User: The target is the LPS export ABC transporter periplasmic protein LptC from a Saprospiraceae bacterium, possibly just one domain of it: MLTLLVGLVSCQKEELRSGLSFEEIHLPDIQARKGQLSDENILATDSTGLVLEICEILLYRTNSGRYGKMKILSIDPADNYRLTVQAVTYQNDGTIFSEAESLEIRGTYTGDLDSMLESGPQNDFHWRRENETETSLDPRGSAVFAHY

The starting design is a 70-residue minibinder: QTLREQFEEFYSENIGDDVDPFEVIKEFMLMAKANGASMEDIVYVINQVKPDASEDERYWEVVKEVEKSN

A model of the two together, with the target as the first chain:
């Protein structure tokens, strides 16, 4: 019987799903799905637990019009629902404009996916806590998101 | 008195025609932080009471200013 300590989380189960892996997705792949991007809020947790899955990939376009991708690394209910993501924002020529291996957004705070900062100069989403169990990713300004 | 009740009372007592709402919010945040409230609790309370504030870039500038203060 294999036993592991609490706190280790891995994206191991995402490999043989649909589409490309996070690393394989590049600007053309994101732009091919631009019609799916919307400003609708994305429910992330509710009273049953996580709705947005660990390792799930979201595609986005920032307020500045840059396309990118993020991978959900963790959401921690015990720590103000702190969101941790890996994210890459591309320039229009397909080179990387900005990236973070671990961008952390406290519950109720905002995220800026151009600057890769919690509550930066122009935030693309609000990591909103509606109540004690519900959190959502709420697009801000002209930013838009989609599930991959 | 809960932090929410403190904010609601403070805001109602200090808002007015010639008063910048974000200065009232900043004043409350500084006071609450000095009294031992965490920034996470303060931001949560204000976002619940004033959700429109979170949509304004000035709000997040105020939050950053308060977090840097002693």
């Amino acid at each position: 019987m294999l036993t592991l300590l609490v706190g280790l989380v891995s994206c191991q189960k995402e490999e043989l799903r649909s589409g490309l892996s996070f690393e394989e997705i590049h600007l053309p792949d994101i732009q091919a799905r631009k019609g799916q991007l919307s400003d609708e809020n994305i429910l992330a947790t509710d009273s049953t637990g996580l709705v947005l899955e660990i390792c799930e990939i979201l595609l986005y376009r920032t307020n500045s019009g840059r396309y990118g991708k993020m991978k959900i690394l963790s959401i921690d209910p015990a720590d103000n629902y702190r969101l941790t993501v890996q994210a890459v924002t591309y320039q229009n020529d397909g080179t990387i404009f900005s990236e973070a291996e671990s961008l952390e957004i406290r519950g109720t705070y905002t995220g800026d996916l151009d600057s890769m900062l919690e509550s930066g100069p122009q935030n693309d989403f609000h990591w909103r806590r509606e109540n004690e169990t519900e959190t959502s990713l709420d697009p801000r300004g002209s930013a838009v998101f989609a599930h991959y | 008195q809960t932090l929410r009740e403190q904010f609601e009372e403070f805001y109602s007592e200090n808002i007015g025609d010639d008063v910048d709402p974000f200065e009232v919010i900043k004043e409350f945040m500084l006071m609450a932080k000095a009294n031992g409230a965490s920034m996470e609790d303060i931001v949560y309370v204000i976002n619940q009471v004033k959700p429109d504030a979170s949509e304004d870039e000035r709000y997040w500038e105020v939050v950053k200013e308060v977090e840097k203060s002693n």

How does it sit on the target?

Reply: All the structures and effects I describe come from prediction, and real binding may differ. The binder lays helices 3 and 5 across target strands and neighboring loops. Its V43, W60 and V63 gather around target Y109, with W60 also against T110. Binder E40 forms a salt bridge with target R82, while E67 forms one with R106 and hydrogen-bonds to Y109. Binder Y44 rests on target T108 and R129, N47 hydrogen-bonds to the T108 backbone, and E55 leans on R140.

User: What does the mutation E13K do?

Reply: Binder E13, in helix 1, has no lasting contact with the target. The candidate is predicted to bind much worse, and it cannot be placed reliably. Contacts don't explain this, though added positive charge may suit an arginine-rich site poorly. The starting design remains the parent sequence, the best so far and the basis for each new candidate.

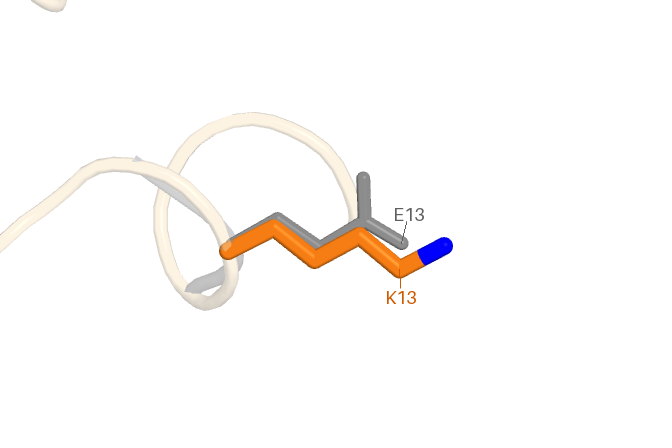
E13K overlaid on the parent's pose, with no target residue near enough to draw; close-ups show old side chains gray, new ones orange and target residues blue. Only one of the repeated predictions is pictured each time, with dashes for its possible hydrogen bonds; only those that persist from model to model count as bonds in the text.

User: What about Q48F?

Reply: Binder Q48, in helix 3, only grazes target R129 and E130. This candidate underperforms in silico and is set aside. Its pose is uncertain, but an aromatic ring may be a poor replacement for an amide beside these charged residues.

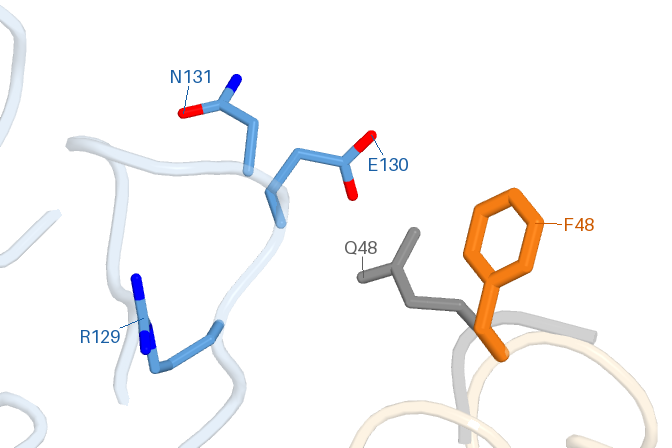
Q48F with target R129, E130 and N131.

User: How do E40K, Q48A and E57D fare together?

Reply: Besides pairing with target R82, binder E40 lies against R106 and near the like-charged D79. Q48 brushes target R129 and E130, and E57 in helix 5 brushes P121 and Q122. The combination is predicted to destabilize the complex greatly, leaving no dependable pose. A lysine facing two arginines is a plausible cause, though the mutations aren't separated.

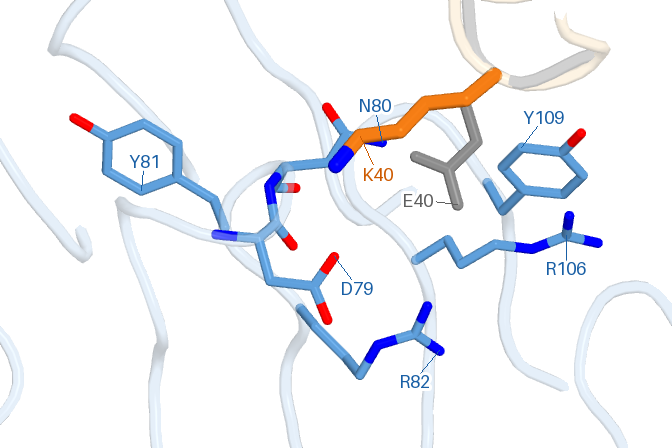
E40K overlaid on the parent's pose, with target D79, N80, R82 and R106 among the residues drawn.

User: And Y44F, E57Q and V63F?

Reply: Binder Y44 rests on target T108 and R129, E57 skims P121 and Q122, and V63 sits against Y109. Predicted binding is far worse, with no clear placement. Phenylalanine at 63 might crowd Y109, but losing the tyrosine hydroxyl or the glutamate charge could matter too.

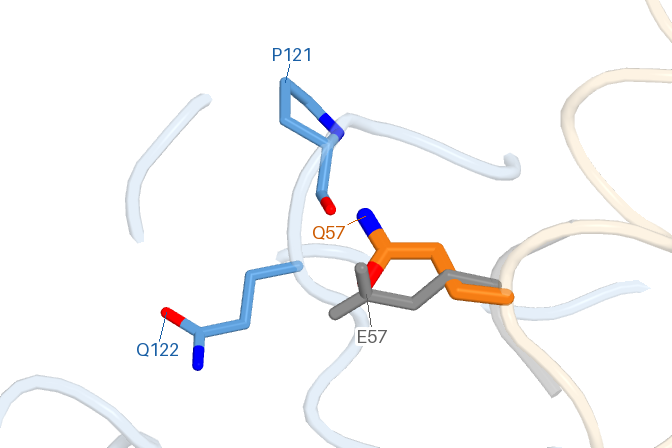
E57Q overlaid on the parent's pose, with target P121 and Q122.

User: What happens with K64E?

Reply: Binder K64, in helix 5, lightly touches target S119 and G120. The candidate underperforms badly in silico, and its position on the target is unresolved. Such light contact hardly explains that. Glutamate might be repelled by nearby target E118, or disturb the charge balance of its own helix.

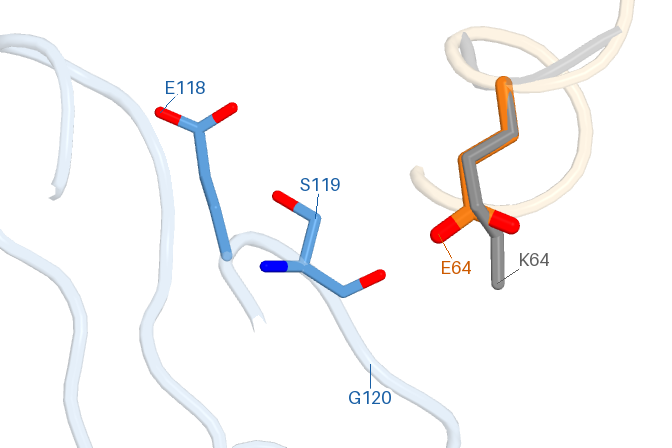
K64E overlaid on the parent's pose, with target E118, S119 and G120.

User: What does E67L do?

Reply: Binder E67 has the salt bridge to target R106 and the hydrogen bond to Y109. Leucine here is predicted to destabilize the complex severely. No trustworthy pose emerges, probably because a hydrocarbon side chain can make neither interaction.

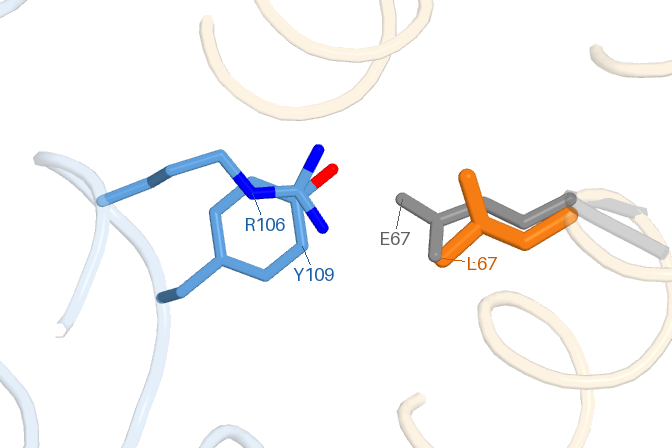
E67L overlaid on the parent's pose, with target R106 and Y109.

User: How about E13K with E40S and V43I?

Reply: Binder E13 is away from the interface, E40 pairs with target R82, and V43 lies against Y109. This candidate is predicted to bind much worse and has no settled pose. Serine would give up the salt bridge, but E13K alone already brings a large loss, so little can be inferred about the other mutations.

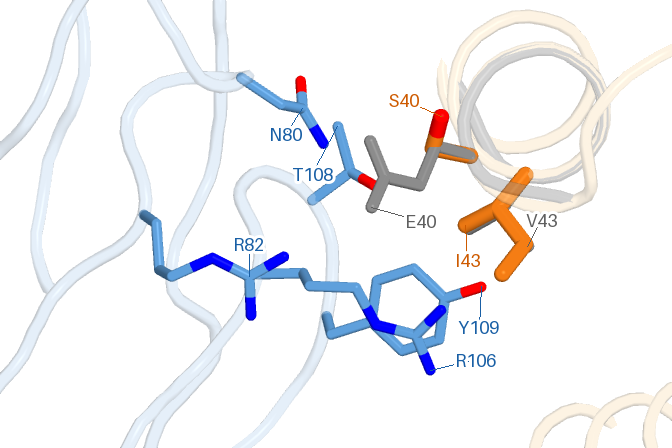
E40S and V43I overlaid on the parent's pose, with target N80, R82, R106, T108 and Y109.

User: What does Q48R give?

Reply: The parent's Q48 makes only glancing contact with target R129 and E130. With arginine, the binder is predicted to bind worse, and its placement is doubtful. Repulsion from R129 is possible, but phenylalanine also loses ground, so glutamine's size and neutral amide may simply fit better.

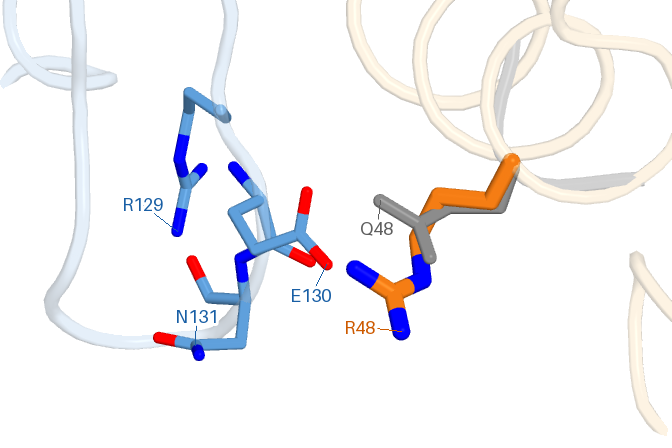
Q48R overlaid on the parent's pose, with target R129, E130 and N131.

User: And K50E?

Reply: Binder K50 sits in a loop, without steady contact with the target. The candidate outperforms the starting design in silico and becomes the parent sequence. E50 makes no steady contact either, so there is no direct explanation. A more negative binder may complement the site's arginines, although K64E shows that this is no general rule.

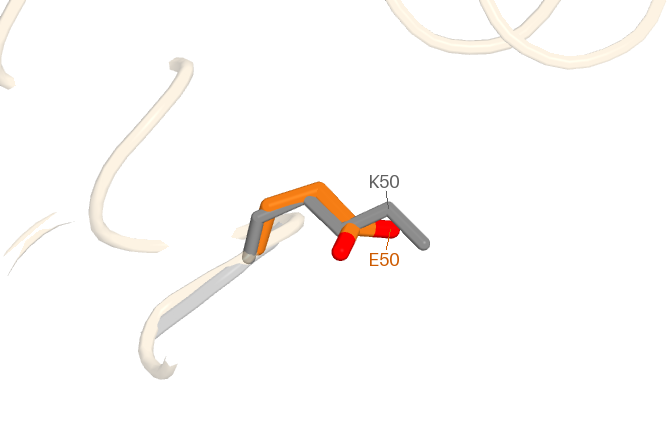
K50E, with no target residue near enough to draw.

User: What does E40Q do in this parent?

Reply: Here binder E40 bridges to target R82, touches N80 and R106, and remains near D79. The mutation is predicted to destabilize the complex sharply, and the pose becomes unreliable. Glutamine keeps roughly the same shape without the charge, which suggests that attraction to the arginines outweighs any repulsion from D79.

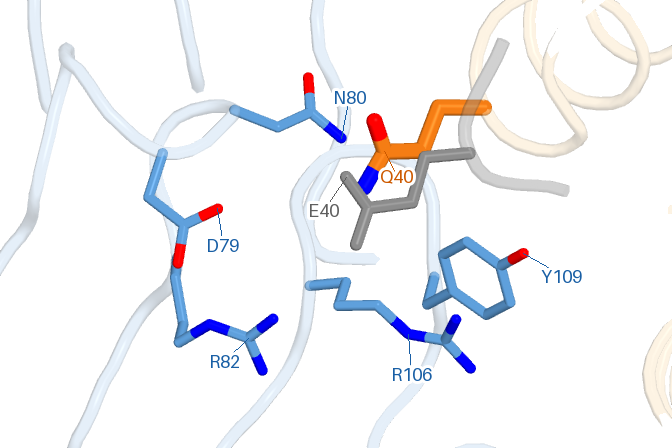
E40Q with target D79, N80, R82, R106 and Y109.

User: And E40D?

Reply: It replaces the same glutamate, the partner of target R82. The candidate underperforms in silico, though less severely than E40Q. D40 still touches target N80 and forms a salt bridge with R106, but the one with R82 is gone. The charge probably preserves the pose, while glutamate's extra carbon is needed to reach R82. The parent keeps E40.

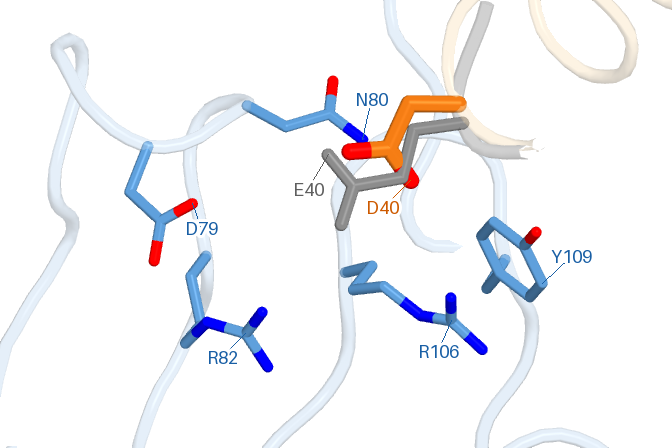
E40D with target D79, N80, R82, R106 and Y109.

User: What about E40R, Y44F and E57Q together?

Reply: Binder E40 pairs with target R82, and Y44 lies on T108 and R129. In this parent, E57 hydrogen-bonds to target N123, including its backbone. The set is predicted to bind far worse, without a credible pose. Arginine at 40 would face other arginines, but Y44F and E57Q also appear in an earlier candidate with a large loss, so the blame can't be assigned.

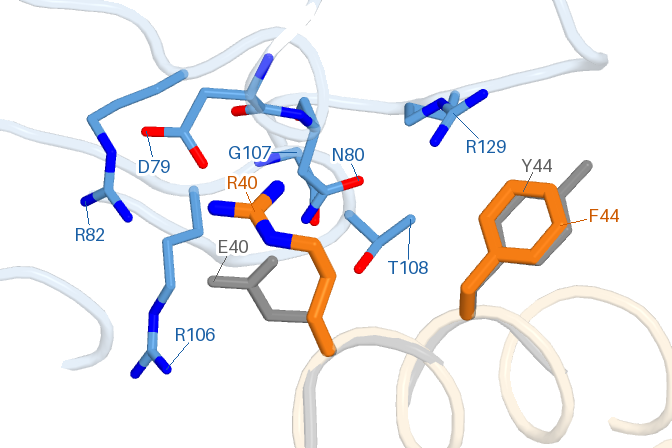
E40R and Y44F overlaid on the parent's pose, with target R82, R106, T108 and R129 among the residues drawn.

User: How do S12K, D18G and N47D fare?

Reply: Binder S12 in helix 1 and D18 in a loop have no regular target contact, and N47 in helix 3 now just brushes target H126 and R129. Together, the mutations are predicted to stabilize the complex substantially, and all are carried into the new parent sequence. D47 rests against target T108, while K12 and G18 stay off the interface. An acid may suit the region near target R128 and R129, although no salt bridge appears, and glycine may relax the binder's loop. No mutation is isolated, so the credit belongs to the set.

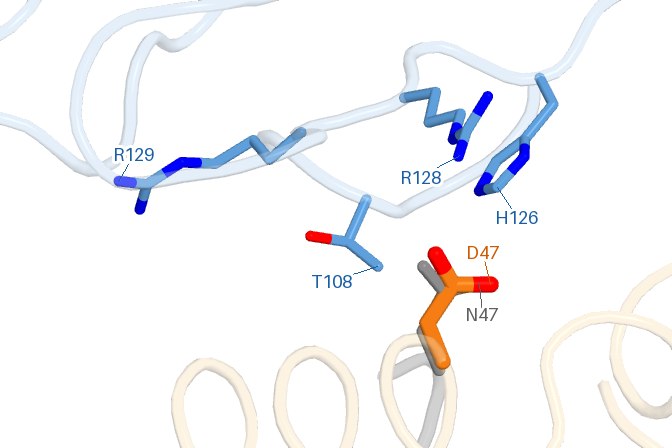
N47D with target T108, H126, R128 and R129.

User: What does E67L do in this background?

Reply: Binder E67 still engages target R106 and Y109. Once again, the candidate is predicted to bind much worse and has no reliable placement. The same result in two parents supports the idea that these polar interactions anchor helix 5.

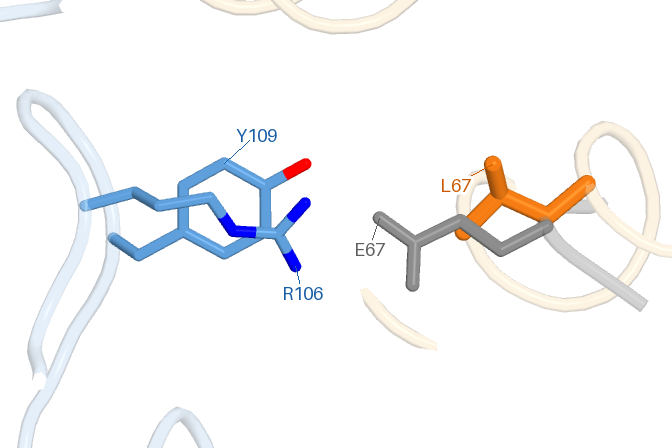
E67L with target R106 and Y109.

User: What about Y44L, K64M and E67G?

Reply: In this parent, binder Y44 lies against target R129, K64 hydrogen-bonds to the S119 backbone, and E67 holds R106 and Y109. The candidate underperforms by a wide margin in silico, with its pose in doubt. It removes an aromatic ring, a hydrogen-bond donor and a salt bridge at once. Losing E67 might be enough, judging from E67L, but the shares are unknown.

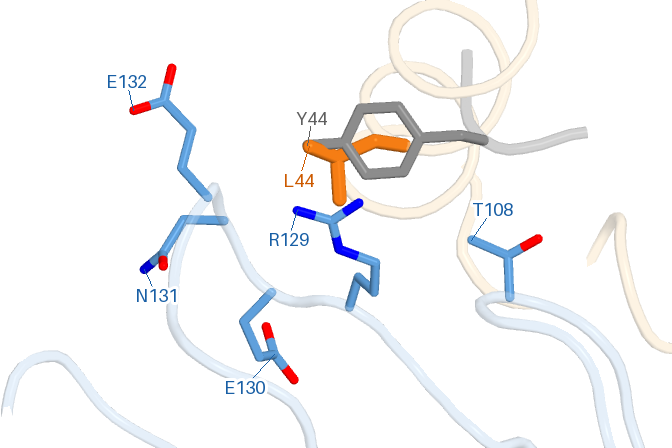
Y44L with target T108, R129, E130, N131 and E132.

User: And Y44D, Q48D and S54E?

Reply: Binder Y44 leans on target R129, Q48 now hydrogen-bonds to the backbone of R129 and E130, and S54 in helix 4 hydrogen-bonds to R140, partly through its own backbone. A large destabilization of the complex is predicted, and no pose can be trusted. The aspartates may be repelled by target E130 and E132, and they offer neither tyrosine's ring nor glutamine's hydrogen-bond donor. The effect of S54E can't be separated.

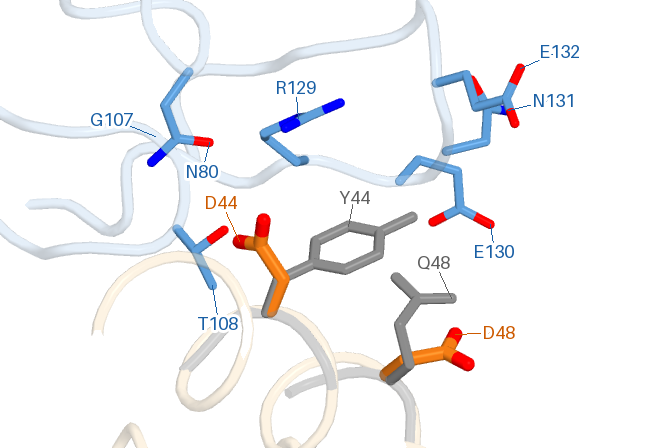
Y44D and Q48D overlaid on the parent's pose, with target T108, R129, E130 and E132 among the residues drawn.

User: Which design is best overall?

Reply: The one carrying S12K, D18G, N47D and K50E. It is predicted to bind much better than the starting design, and its interface is modelled with confidence: QTLREQFEEFYKENIGDGVDPFEVIKEFMLMAKANGASMEDIVYVIDQVEPDASEDERYWEVVKEVEKSN

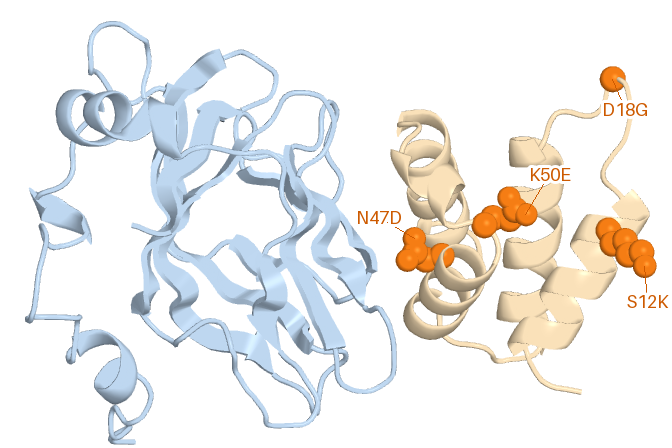
The whole final complex, with the target pale blue, the binder pale orange and side chains that differ from the start as orange spheres.

User: So what does this target want from a binder?

Reply: The predictions most clearly favor glutamates at binder positions 40 and 67, the first reaching target R82 and the second R106 and Y109. At 40, both charge and length appear to count. Binder V43, W60 and V63 supply a hydrophobic surface around target Y109, and Y44 lays a ring against R129, though none of these is changed alone.

Around that core, the favored design has polar side chains: Q48 for the backbone of target R129 and E130, S54 for R140, E57 for N123 and K64 for the S119 backbone. It also has D47 against target T108, supported only together with K12 and G18, and E50 away from the interface.

The predictions argue against neutralizing or shortening E40, putting leucine at 67, placing phenylalanine or arginine at 48, and reversing the charge at 13 or 64. They favor acids at particular positions, rather than negative charge everywhere.